# Fitting a nanobody to a charged surface on a DUF3168 protein

A charged surface poses an awkward problem for a binder: its side chains already interact well with water, and covering them has a cost that new contacts must repay. The site on this DUF3168 domain-containing protein combines loops rich in aspartate and glutamate, a helix bearing lysines and glutamates, and scattered nonpolar groups.

The target sequence, which may be one domain of the protein: MYLPDQELFDYIYSASQEMGFDTYDHLPMQSENAEYPFVNIGDVQQLNIANKTAIGAELHITLNVWGDSESRFTVSKMSEKLAELANRVLITDHFRFVGRPSRTDKQILTDTSVPDTVLKHGIVALVFTLG

The starting nanobody (VHH): QVKLQQSGGGLVQPGGSLRLSCAASESVPYLIKEGWYRQAPGNQRELVATITSGGYTSYADSVKGRFTISRDNAKNTVYLQMNNLEPGDTAVYYCNLRYIDDSNNVYNYWGQGTQVTVSS

All structures and binding effects here are model predictions, not experimental findings. Numbering runs sequentially along each chain, without an antibody scheme. Every change is in the nanobody, and each mutant is built on and compared with the working design, the best so far.

## CDR1 at the target's helix and loops

The first mutant is p.Leu31Phe. Leu31 hydrogen-bonds to target Thr74 through its backbone. The change is expected to reduce affinity. Phe31 keeps that bond, so the ring adds no evident contact, while the binder's distant Asn104 loses a hydrogen bond to target Glu80. These contacts do not clearly explain the decline.

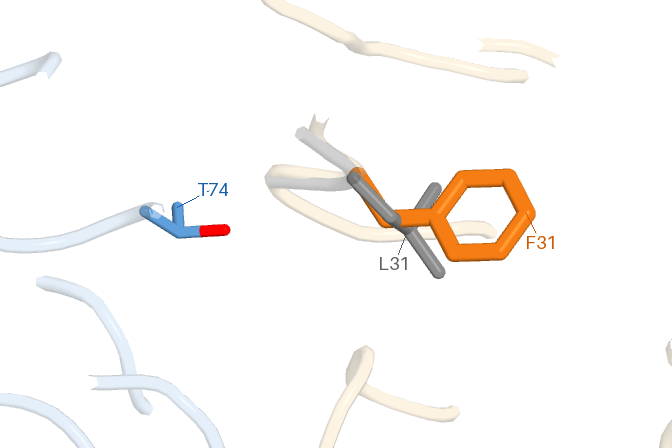
The p.Leu31Phe change beside target Thr74, with the old side chain in gray, the new one in orange and target residues in blue, as in all close-ups. In every panel, a dashed line is a polar contact in that particular model; some don't hold up in repeat predictions, and the text doesn't count them.

Next door, p.Ile32Gln replaces a side chain that rests against target Phe21 and Pro37. A large drop in affinity is expected. The mutant has no reliable modelled binding pose, plausibly because a polar amide is a poor partner for those nonpolar rings.

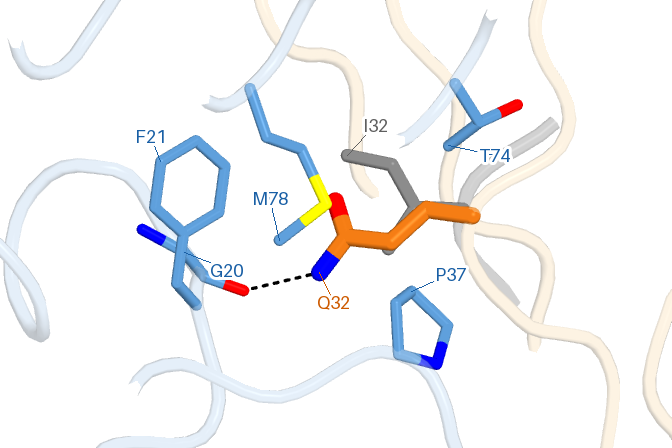
The p.Ile32Gln change among target Gly20, Phe21, Pro37, Thr74 and Met78.

## The acidic loops and neighboring CDR contacts

In p.Thr52Ser + p.Arg98Ile, CDR2 and CDR3 change together. Thr52 lies against target Tyr36 and hydrogen-bonds to Asp68; Arg98 forms a salt bridge with target Asp22 and a hydrogen bond to the Gly20 backbone. Expected affinity is about the same, and the starting design stays. Ser52 keeps the Asp68 bond but leaves Tyr36, Ile98 only grazes Gly20, and the binder's Ile32 gains contact with target Met78. That gain may offset the losses, or the binder's Lys33, also paired with Asp22, may cover for the arginine.

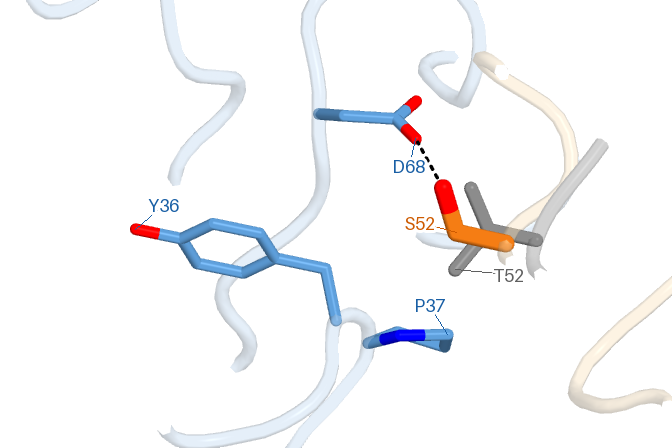
The p.Thr52Ser change with target Tyr36, Pro37 and Asp68.

The mutant p.Gly54Asp + p.Ser58Ala alters a glycine that skims target Asp68 and Glu70 and a serine that hydrogen-bonds to target Glu35. Together the changes are expected to reduce affinity. Asp54 hydrogen-bonds along target Asp68, Ser69 and Glu70, but brings its negative charge close to their carboxylates. Ala58 still touches Glu35 without bonding to it. Repulsion and the missing hydroxyl could each outweigh the added contacts.

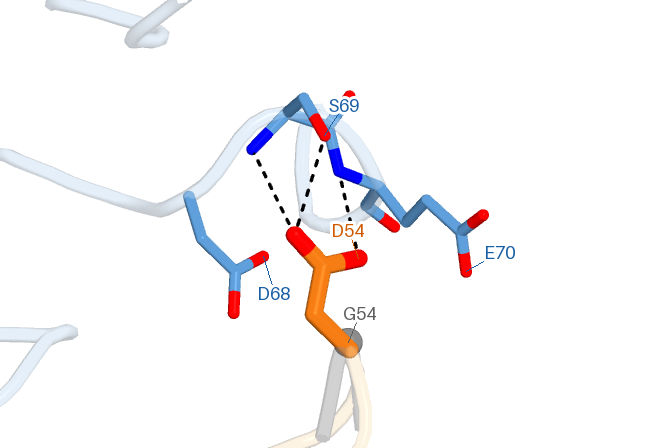
The p.Gly54Asp change beside target Asp68, Ser69 and Glu70.

With p.Ile32Val + p.Gly54Val, the side chain on target Phe21 and Pro37 shrinks, and the glycine near target Asp68 and Glu70 acquires a branched one. The pair is expected to reduce affinity sharply. No dependable pose emerges. Valine might underfill the first site or strain the loop at the second.

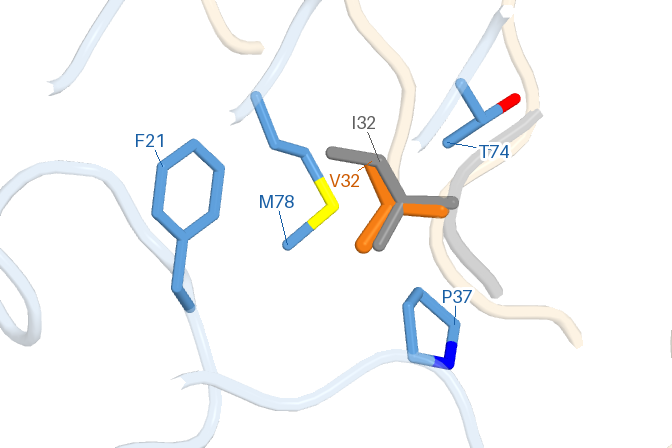
The p.Ile32Val change with target Phe21, Pro37, Thr74 and Met78.

The same lightly engaged glycine changes in p.Leu31Asn + p.Gly54Tyr, along with the leucine whose backbone bonds to target Thr74. Expected affinity falls steeply, and the model cannot place the nanobody with confidence. Every Gly54 replacement has fared poorly, which suggests a need for glycine's small size or flexibility, although each came with a second change.

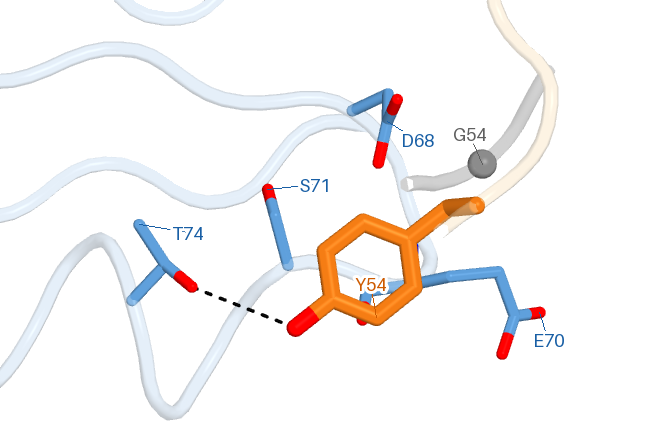
The p.Gly54Tyr change near target Asp68, Glu70, Ser71 and Thr74.

## The nonpolar contacts of CDR1

On its own, p.Ile32Ala trims the side chain touching target Phe21 and Pro37 to a methyl group. This is expected to reduce affinity greatly, and it leaves the pose uncertain. Taken with the glutamine and valine mutants, it suggests that position 32 needs both nonpolar character and enough bulk.

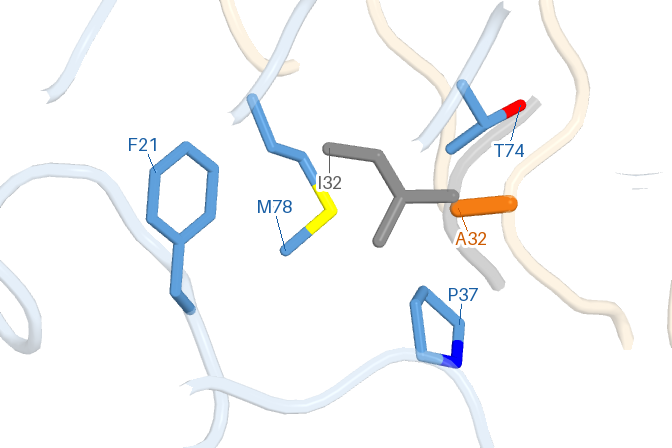
The p.Ile32Ala change facing target Phe21, Pro37, Thr74 and Met78.

The mutant p.Tyr30Phe + p.Asp102Glu addresses the helix, where Tyr30 leans on target Phe73 and Lys77 and the Asp102 backbone hydrogen-bonds to Lys77. Affinity is expected to be essentially unchanged, so neither change is kept. Both new residues reproduce the old contacts, probably because these rely on the ring and the backbone, which remain.

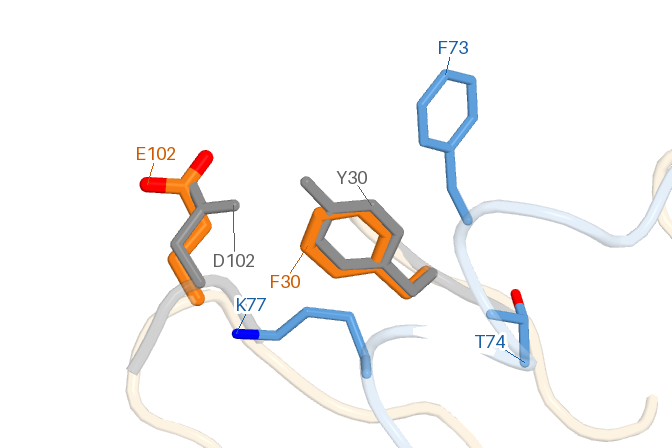
The p.Tyr30Phe and p.Asp102Glu changes with target Phe73, Thr74 and Lys77.

## CDR2 around target Tyr36 and Asp68

In p.Thr52Ala + p.Tyr56His, both original residues contact target Tyr36, and Thr52 also hydrogen-bonds to Asp68. The combination is expected to enhance affinity and becomes the working design. Ala52 stays against Tyr36 without the Asp68 bond, while His56 touches both. The binder's Lys33 gains a hydrogen bond to the target Pro37 backbone, though Ile32 leaves target Phe21, and Ser58 and Asn104 lose bonds to target Glu35 and Glu80. Smaller side chains may let CDR2 settle better, but neither change can take sole credit.

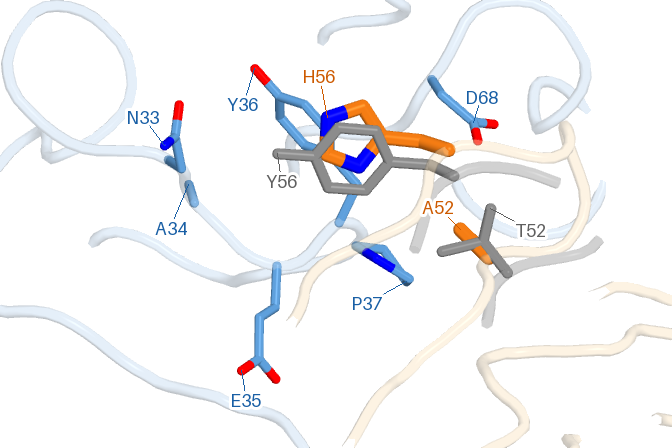
The p.Tyr56His and p.Thr52Ala changes beside target Asn33 through Pro37 and Asp68.

Next, p.His56Tyr + p.Arg98Asn puts tyrosine back where histidine meets target Tyr36 and Asp68, and replaces the arginine bonded to target Gly20 and Asp22. A large reduction in affinity is expected. Tyr56 touches the same partners, but Asn98 merely brushes Gly20, and the binder's Gly54 loses a backbone bond to Asp68. New packing by the binder's Ile32 and Thr50 apparently cannot compensate. The lost salt bridge is a suspect, yet an earlier mutant tolerated that loss, so the tyrosine may share responsibility.

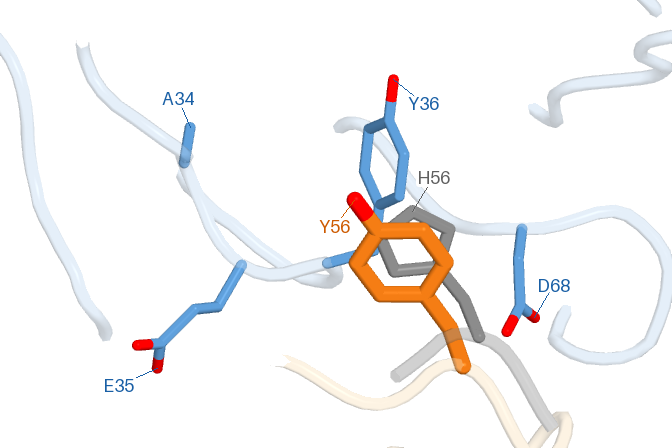
The p.His56Tyr change with target Ala34, Glu35, Tyr36 and Asp68.

The mutant p.His56Glu + p.Asp102Trp replaces that same histidine on target Tyr36 and Asp68, plus the aspartate whose backbone bonds to target Lys77. It is expected to reduce affinity severely, and no convincing pose is found. Glu56 would put a negative charge beside Asp68, while Trp102 would add bulk and remove a negative charge near Lys77. Either could be unfavorable.

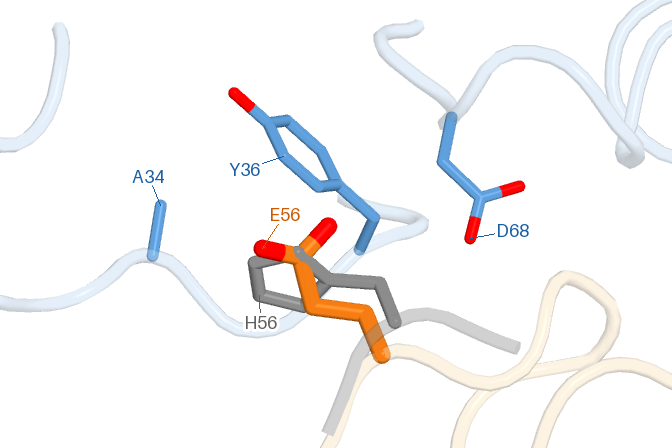
The p.His56Glu change near target Ala34, Tyr36 and Asp68.

## The helix face around target Lys77

For p.Tyr30Lys + p.Ile100Tyr, both outgoing residues rest on target Lys77, with Tyr30 also meeting Phe73. Expected affinity drops substantially, and the binding arrangement cannot be modelled with confidence. Lys30 would trade an aromatic contact for a positive charge near Lys77, and Tyr100 may be too large for its place.

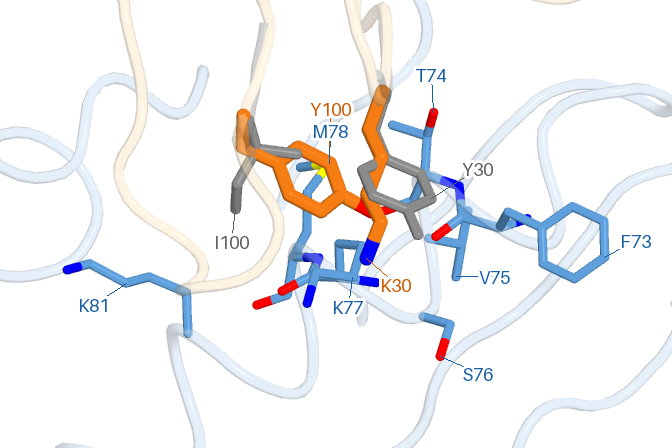
The p.Ile100Tyr and p.Tyr30Lys changes, laid onto the working design's pose, with target Phe73 through Met78 and Lys81.

Farther along CDR3, p.Asn104Leu replaces an amide that hydrogen-bonds to target Lys77 and Glu84; this residue's backbone also bonds to Lys81. The change is expected to enhance affinity greatly and joins the working design. Leu104 keeps the backbone bond and nestles against Lys77, Glu80 and Lys81. The binder's Ile100 now reaches Lys81, Asp102 exchanges its backbone bond to Lys77 for a salt bridge, and Ile32 regains target Phe21.

Lysine and glutamate carry their charges on hydrocarbon stems. Leucine probably covers those stems while leaving the tips in water, which can be worth more than exposed hydrogen bonds that water readily replaces.

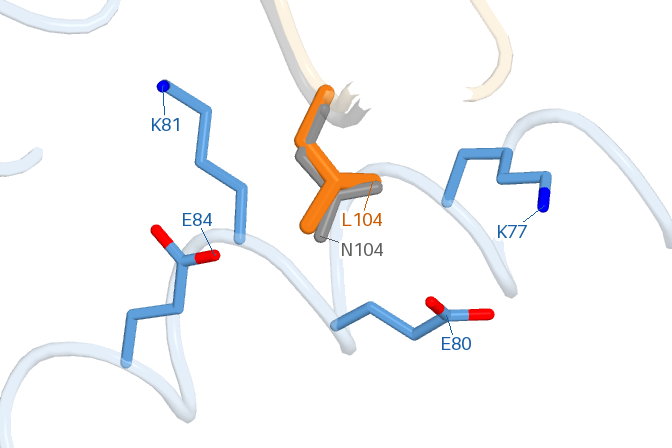
The p.Asn104Leu change among target Lys77, Glu80, Lys81 and Glu84.

## Around the target loop from Asn33 to Pro37

In p.Lys33Asn + p.His56Met, the binder's Lys33 starts with a salt bridge to target Asp22, hydrogen bonds to the Glu35 and Pro37 backbones, and packing against Pro37. His56 contacts target Tyr36 and Asp68, bonding to the latter through its backbone. An enhancement in affinity is expected, and both changes are carried forward. The binder's new Asn33 hydrogen-bonds to the Tyr36 backbone, while Met56 keeps histidine's contacts and extends to target Leu119. The binder's Arg98 adds a salt bridge to Glu35, and Ser53 meets target Glu70. Methionine's flexible, nonpolar reach may help, as may the arginine's wider role.

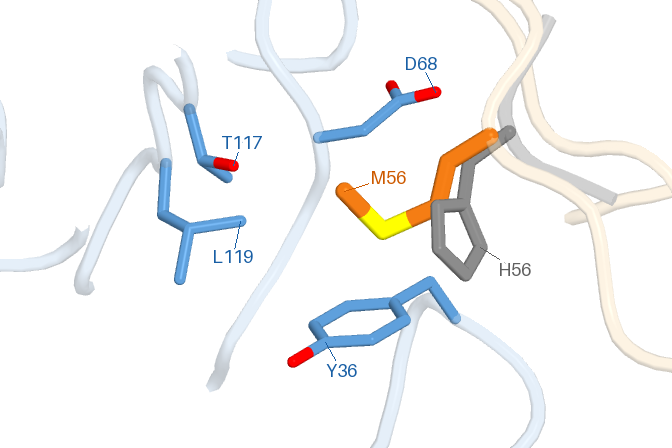
The p.His56Met change with target Tyr36, Asp68, Thr117 and Leu119.

The mutant p.Leu31Tyr + p.Tyr59Phe changes residues that hydrogen-bond through their backbones, Leu31 to target Thr74 and Tyr59 to target Asn33. It is expected to reduce affinity. Tyr31 keeps its bond, but Phe59 only just reaches target Asn33. A small loop shift may be involved, and the earlier Phe31 result suggests that a ring at position 31 could contribute.

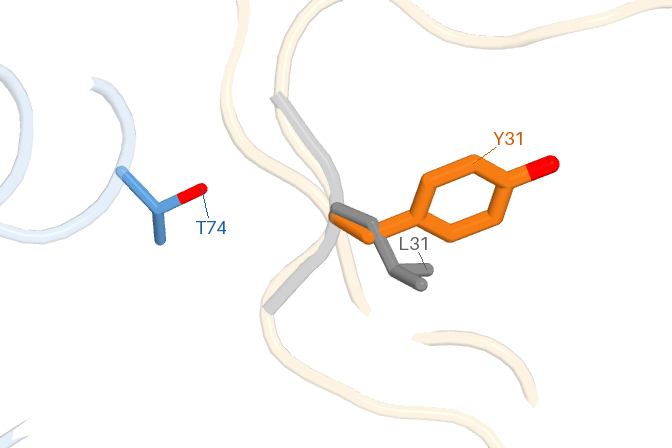
The p.Leu31Tyr change beside target Thr74.

In p.Asn33Lys + p.Arg98Ile, lysine returns in place of the binder asparagine bonded to the target Tyr36 backbone, and isoleucine replaces the arginine engaging target Gly20, Asp22 and Glu35. Affinity is expected to fall sharply. Lys33 forms salt bridges with Asp22 and Glu35, but Ile98 has no lasting contact. The binder's Met56 and Val106 lose target Leu119 and Met19, respectively, although Ile32 gains target Met78. Lys33 and Ile98 coexisted without an expected penalty earlier, so their effect appears to depend on the surrounding design.

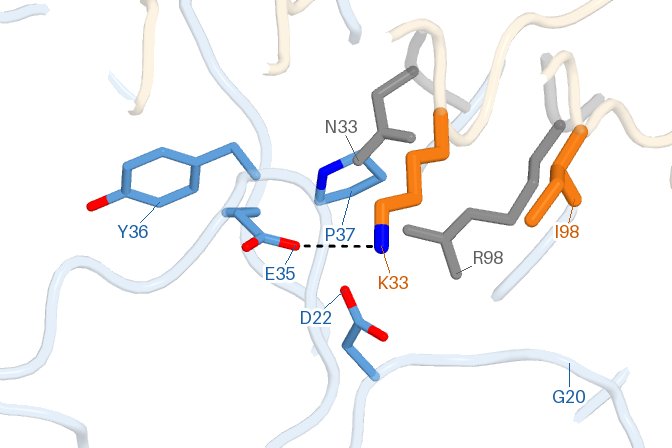
The p.Asn33Lys and p.Arg98Ile changes with target Gly20, Asp22, Glu35, Tyr36 and Pro37.

## What this target wants

The best design is p.Lys33Asn + p.Thr52Ala + p.Tyr56Met + p.Asn104Leu relative to the start. Its interface is predicted with confidence, and the changes together are expected to enhance affinity greatly.

Its sequence: QVKLQQSGGGLVQPGGSLRLSCAASESVPYLINEGWYRQAPGNQRELVATIASGGMTSYADSVKGRFTISRDNAKNTVYLQMNNLEPGDTAVYYCNLRYIDDSLNVYNYWGQGTQVTVSS

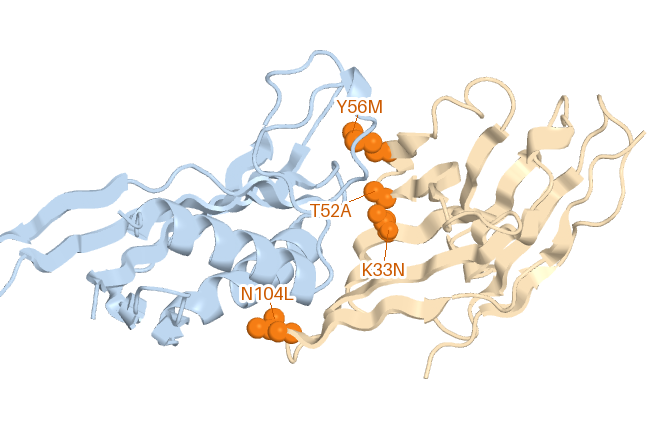
The whole final complex, with the target in pale blue, the nanobody in pale orange and side chains that differ from the start as orange spheres.

On the target's helix, the predictions favor nonpolar cover around Lys77 and Lys81. Leu104 is the clearest example, as the only gain traced to one change. The binder's Ile100 and Val106 extend that cover, Asp102 pairs with Lys77, and an aromatic ring at binder position 30 meets target Phe73. Beside target Pro37, binder position 32 is best left as isoleucine, and its neighbor at 31 as leucine.

At the acidic loops, the predictions favor binder Arg98 facing target Asp22 and Glu35, with asparagine at binder position 33 bonding to the Tyr36 backbone. CDR2 does best with a small Ala52, a flexible Gly54 and a nonpolar Met56 that reaches target Leu119, although this evidence comes from paired changes.

The predictions argue against shrinking Ile32 or making it polar, and against rings at binder position 31. More tentatively, they disfavor acidic side chains near target Asp68 and Glu70, a positive charge or extra bulk beside target Lys77, and removing Arg98 once the surrounding interface has been reshaped.